The target is the NIF system FeS cluster assembly NifU N-terminal domain-containing protein from Candidatus Curtissbacteria.

Target sequence: MDIYREEILEHWRSPQNFGKLEDADFVIDQINPLCGDQVTFYFKIKKGKISKISFTGKGCAISIASASILSEAILNKPVSALAKIAGRDVLKMIGGPVGPARLKCAFLSLEAIRKIGSSRLKLEQ

Starting minibinder sequence: DIEEHKKLAKKIAKEIVKILKENGIKNVRPIAIIIVRKKRSIYFYFELEDGEWFYILLKEYLQ

The predicted pose of the binder on its target:
Amino acid sequence: MDIYREEILEHWRSPQNFGKLEDADFVIDQINPLCGDQVTFYFKIKKGKISKISFTGKGCAISIASASILSEAILNKPVSALAKIAGRDVLKMIGGPVGPARLKCAFLSLEAIRKIGSSRLKLEQ
Amino acid sequence: DIEEHKKLAKKIAKEIVKILKENGIKNVRPIAIIIVRKKRSIYFYFELEDGEWFYILLKEYLQ
């Protein structure tokens, strides 16, 4: 049985935290420039932690599933910790490695999350 | 309100790409837009041909 396929399918069918936040403090549109897959994350920050998160997107099942899984993983985490999430962490969360053609799908949301955690944005004020 | 800011940011990103191309920076692609509401700031992320990236910060947008 392919365990990572079941986790991907579950999150694709019933994504966690799907939707928009009208009162978001931060919004990021992340785009895969090669295929046009896109994910949008909406965040509220309270005391340096992610107090609310939601997302919308269009793309393959892996893109939606990884966004769903990652949104669950970072809820209530410090913004500063987001930059430390590695690609191998995302692959573990979705049940293991994916084929090379799917790596961009799996990491689309990670690219967005790492940007939010970057000190360059100075989001902590 | 936030959706209107997203639409405006996308229009601005297209204009930025036009300006970059006119100034000799070809093969530039938008890869992310970040709206920071409390600071009224927009970060525009772009990717170059070799996968290098940069951003442009627009502070204090009027909308």

Nothing here was measured: every structure and outcome is a computed prediction.

## Design 1: position 37

Changing R to K at position 37 of the binder leaves the ranking about level. Lysine keeps the backbone pairing with target D25 but drops hydrogen bonds to the target backbone at E22 and A24, which therefore seem dispensable. The template, meaning the best design so far, is replaced only by one that ranks better.

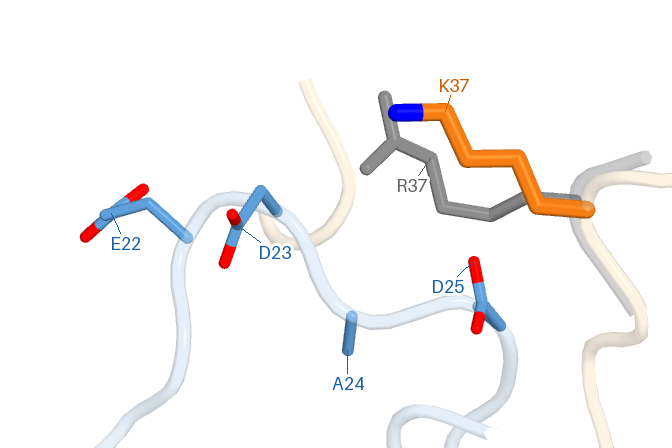
R (gray) to K (orange) at position 37, with target E22, A24 and D25 in blue. The close-ups each come from a single predicted structure, whose polar contacts are dashed; the description keeps to bonds found in a majority of the models.

## Design 2: position 36

V to I at position 36 ranks better and becomes the template. This strand residue trades contact with target F26 for L121 while keeping L123. The extra methylene probably suits those leucines.

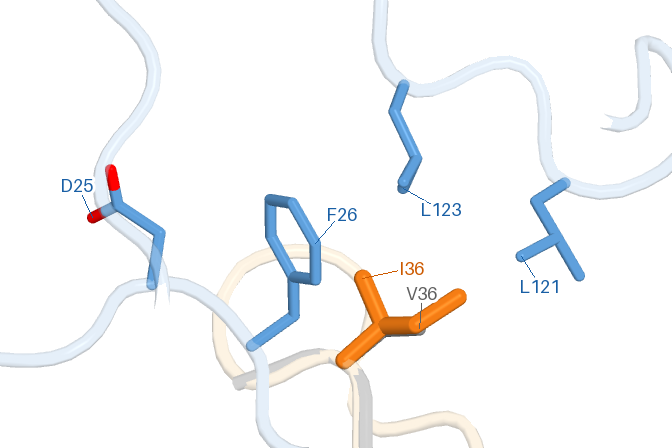
V to I at position 36, with target F26, L121 and L123.

## Design 3: positions 3, 6 and 32

Together, E to L at position 3, K to E at position 6 and A to V at position 32 rank far worse. In the binder's helix, L3 gives up a salt bridge to target K20 and a hydrogen bond to Y42, while position 6 turns acidic near target D29. Strand position 32 loses target Q30. Any of these could contribute.

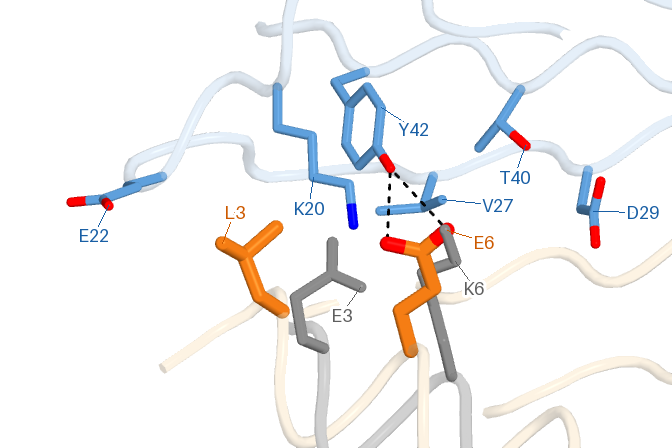
K to E at position 6 and E to L at position 3, with target K20, D29 and Y42.

## Design 4: position 36

I to W at position 36 ranks worse. Tryptophan adds target F26 and K122 to the leucine contacts, but binder K39 loses its packing against target K122, and binder Y43 loses target R120. The ring may be too bulky for its neighbours.

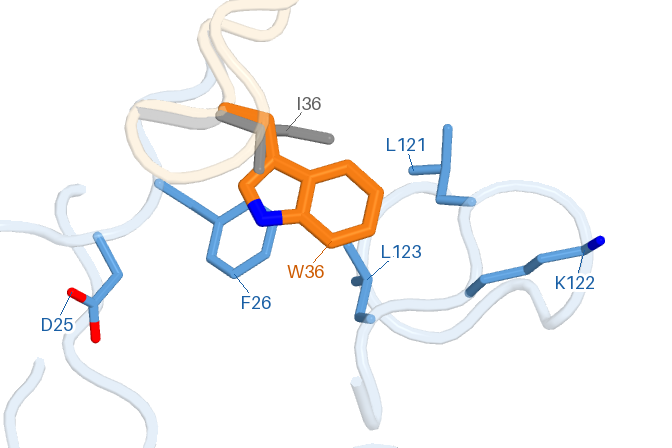
I to W at position 36, with target F26, L121, K122 and L123.

## Design 5: positions 37, 38 and 55

With R to V at position 37, K to L at position 38 and Y to E at position 55, the design ranks far worse. Previously, binder R37 held target E22, A24 and D25, binder K38 grazed D25, and binder Y55 lay against target R120. The binder now cannot be placed reliably, leaving no contacts to compare.

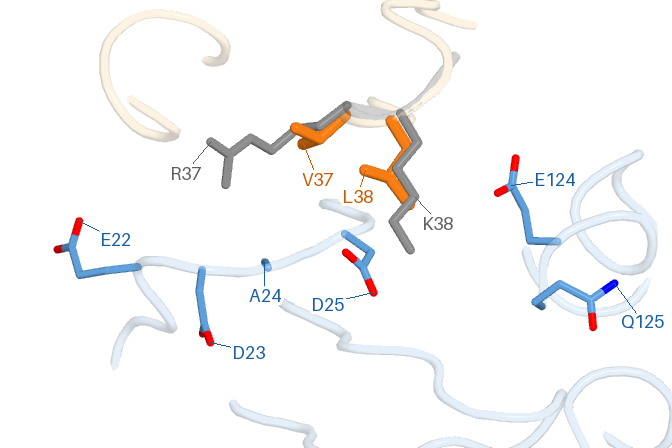
R to V at position 37 and K to L at position 38, with target E22, A24 and D25.

## Design 6: position 30

P to M at position 30 ranks about the same. Proline only brushes target I31, and methionine adds an equally faint contact with target P33, so this strand position appears peripheral.

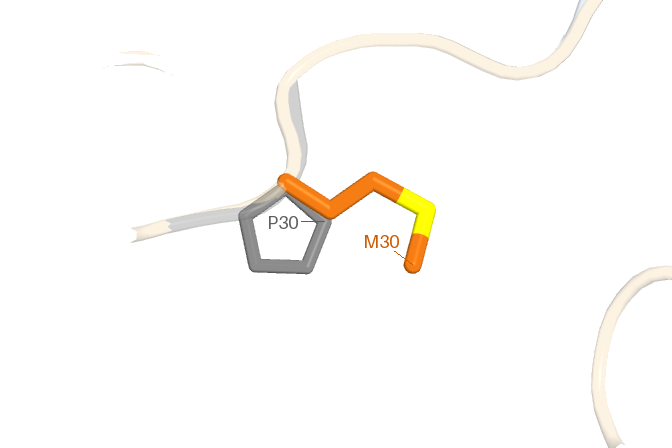
P to M at position 30, with no target residue near enough to draw.

## Design 7: position 47

The design with E to A at position 47 ranks worse. This second-strand glutamate just reaches target P33 and K104, whereas alanine makes no lasting contact. Lost attraction to K104 is possible, though such faint contacts explain little.

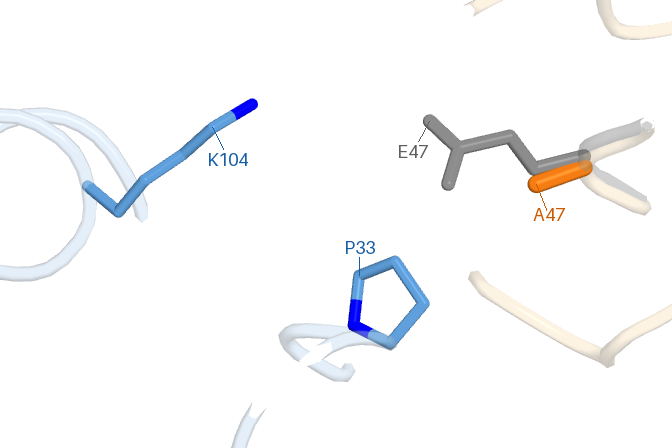
E to A at position 47, with target P33 and K104.

## Design 8: positions 6, 32 and 55

Combining K to R at position 6, A to S at position 32 and Y to E at position 55 ranks better, and all three enter the template. Arginine keeps the hydrogen bond to target Y42, adds one to T40 and forms a salt bridge with D29. Serine hydrogen-bonds to target Q30 and K115, which alanine only touched. Glutamate replaces packing against target R120 with a salt bridge. Each gives polar target groups a partner, but none can be credited alone.

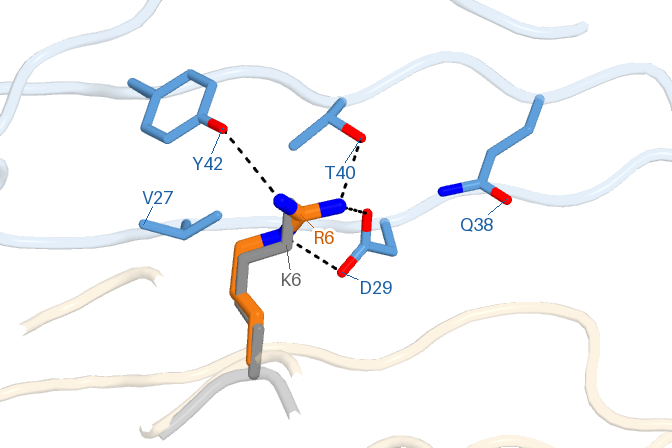
K to R at position 6, with target D29, T40 and Y42.

## Design 9: position 37

R to Y at position 37 ranks far worse. Its backbone now pairs with target V27 instead of D25, and the hydrogen bond from binder R6 to target Y42 disappears. The strand appears to have slipped out of register.

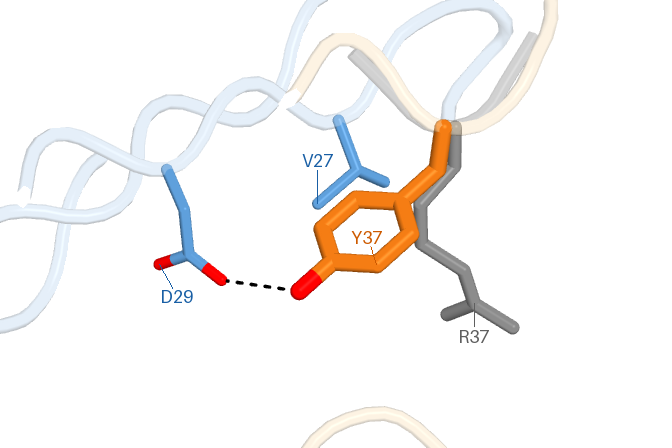
R to Y at position 37, with target V27 and D29 and the old binder overlaid on the new pose.

## Design 10: position 30

After P to F at position 30, the design ranks worse. The ring rests against target I31, which proline hardly reached, but binder S32 loses its hydrogen bond to target K115 and gains one to the D29 backbone. Since methionine is tolerated on an earlier template, rigid bulk may be the difficulty.

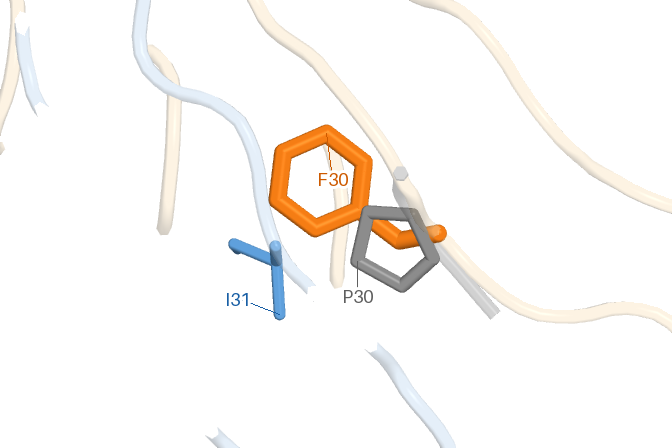
P to F at position 30, with target I31.

## Design 11: position 39

K to I at position 39 ranks far worse. This loop lysine hydrogen-bonds to the target backbone at L121 and K122. Isoleucine has no side-chain donor and finds no steady partner, and the binder's helix also loses contacts.

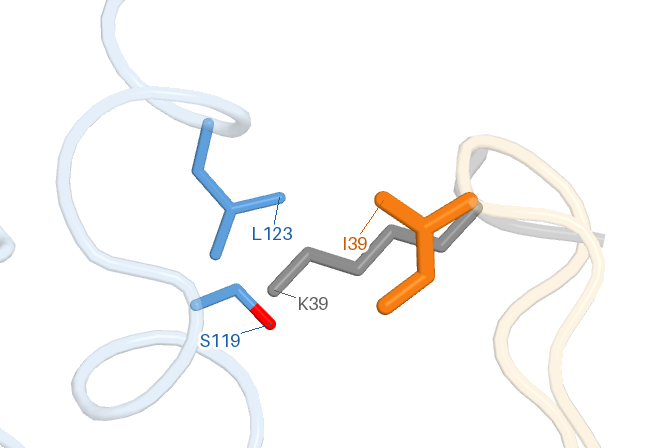
K to I at position 39, with target S119 and L123 and the old binder overlaid on the new pose.

## Design 12: positions 38, 45 and 55

K to R at position 38, Y to E at position 45 and E to R at position 55 jointly rank far worse. Positions 38 and 45 gain salt bridges to target D25 and K115, but position 55 now faces target R120 with a like charge. Binder S32 and I34 also stop packing against K115. These costs may outweigh the new bridges.

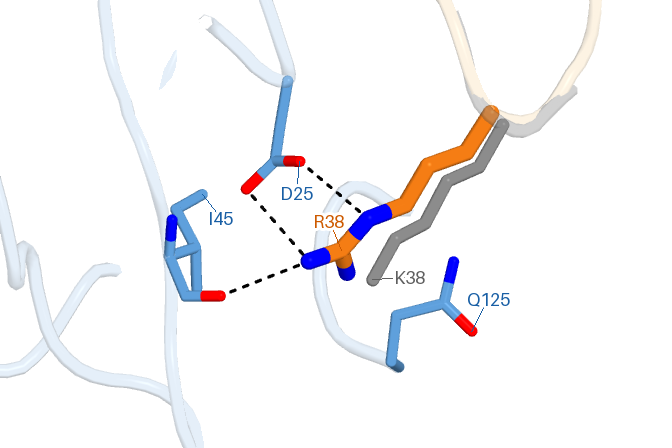
K to R at position 38, with target D25, I45 and Q125.

## Design 13: position 33

Changing I to K at position 33 ranks far worse. Isoleucine pairs with target D29 through its backbone, but with lysine no dependable complex emerges. That contact does not explain the result; perhaps the hydrophobic side chain supports the binder's own fold.

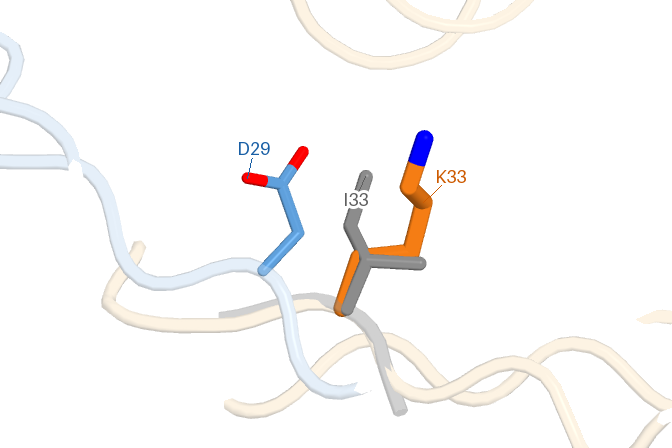
I to K at position 33, with target D29.

## Design 14: position 39

With K to N at position 39, the design ranks far worse. The bonds to target L121 and K122 vanish, as with isoleucine. Polarity alone seems insufficient, suggesting that lysine's reach or charge matters.

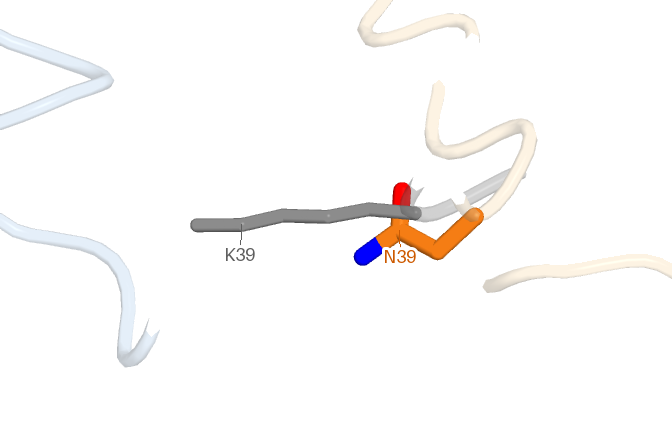
K to N at position 39, with the old binder overlaid on the new pose and no target residue near enough to draw.

## Design 15: positions 2, 33 and 39

I to E at position 2, I to P at position 33 and K to N at position 39 together rank far worse. The old residues contacted target E22, V27, D29, L121 and K122; the new binder has no trustworthy placement. Proline lacks the backbone NH used in strand pairing, though binder N39 is already damaging alone.

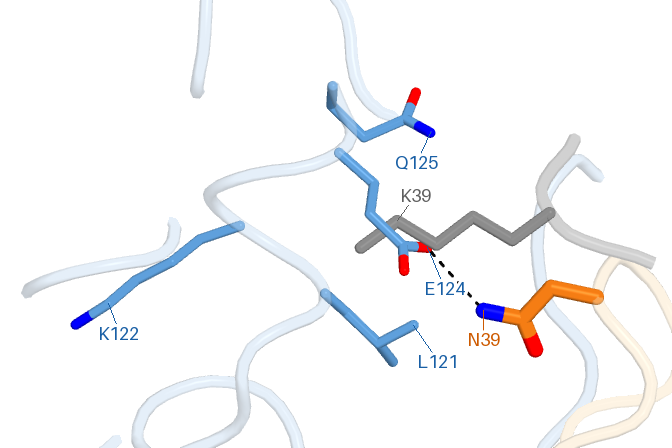
K to N at position 39, with target L121 and K122.

## Design 16: position 50

D to N at position 50 ranks better and joins the template. The change removes a negative charge from a loop, but neither residue consistently touches the target, so contacts do not explain the gain.

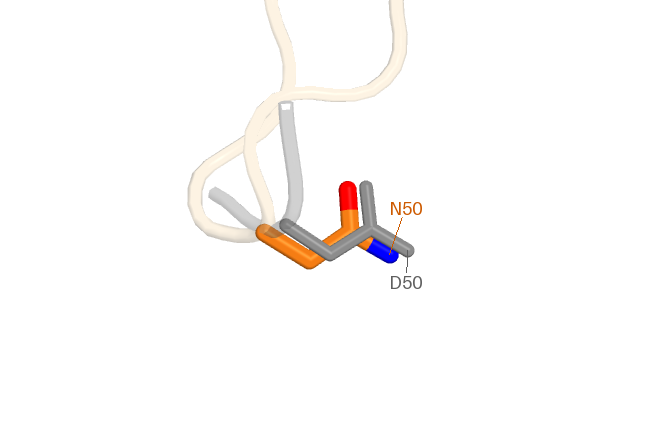
D to N at position 50, with no target residue near enough to draw.

## Design 17: position 2

I to A at position 2 ranks worse. Alanine gains a backbone hydrogen bond with target E22 but loses isoleucine's packing against E22 and V27. This end of the helix probably benefits from the larger hydrophobic side chain.

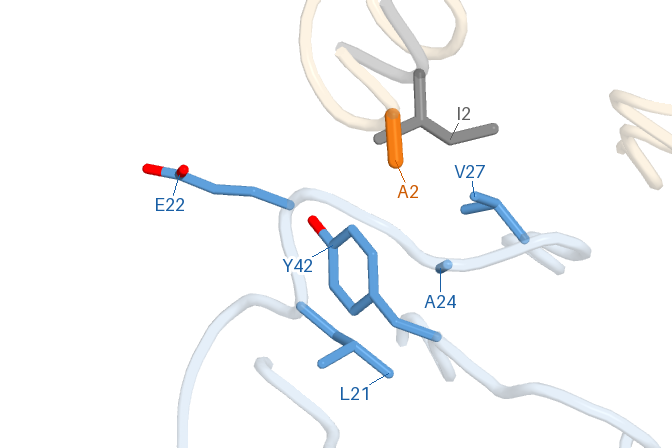
I to A at position 2, with target E22 and V27.

## Design 18: positions 10, 37 and 55

K to S at position 10, R to Y at position 37 and E to Y at position 55 leave the ranking essentially unchanged. Serine loses marginal contacts with target D29 and Q38, and position 55 returns from a salt bridge to packing against target R120. Binder Y37 keeps the pairing with target D25 here, unlike in design 9, so its effect seems to depend on context.

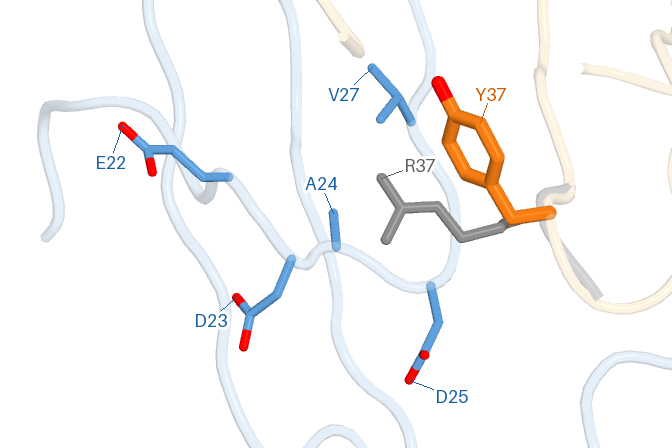
R to Y at position 37, with target E22, D25 and V27.

## What the predictions favor

Design 16 is the best overall and ranks far better than the start. It carries K to R at position 6, A to S at position 32, V to I at position 36, D to N at position 50 and Y to E at position 55.

Final sequence: DIEEHRKLAKKIAKEIVKILKENGIKNVRPISIIIIRKKRSIYFYFELENGEWFEILLKEYLQ

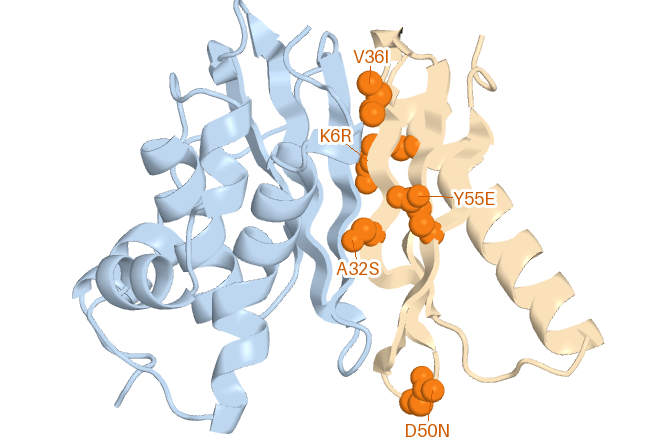
The final complex, with the target pale blue, the binder pale orange and side chains that differ from the start as orange spheres.

The predictions favor binder residues 31, 33, 35 and 37 pairing backbone to backbone with target I31, D29, V27 and D25. Along this strand, they favor isoleucine at 33 and a medium-sized hydrophobic residue at 36, while binder I34 covers target I28 and L121. Arginine or lysine serves at 37, and lysine at 39 reaches the target backbone.

In the binder's helix, the preferred pattern is hydrophobic bulk at 2, glutamate at 3 for target K20 and Y42, and arginine at 6 for target D29. Serine at 32 and glutamate at 55 complement target K115 and R120, although positions 3, 6, 32 and 55 change only in combinations. At the margins, binder E47 and N50 are favored for unclear reasons.

The predictions disfavor large rings at 30 and 36, lysine and probably proline at 33, isoleucine or asparagine at 39, and probably like charges facing target D29 or R120.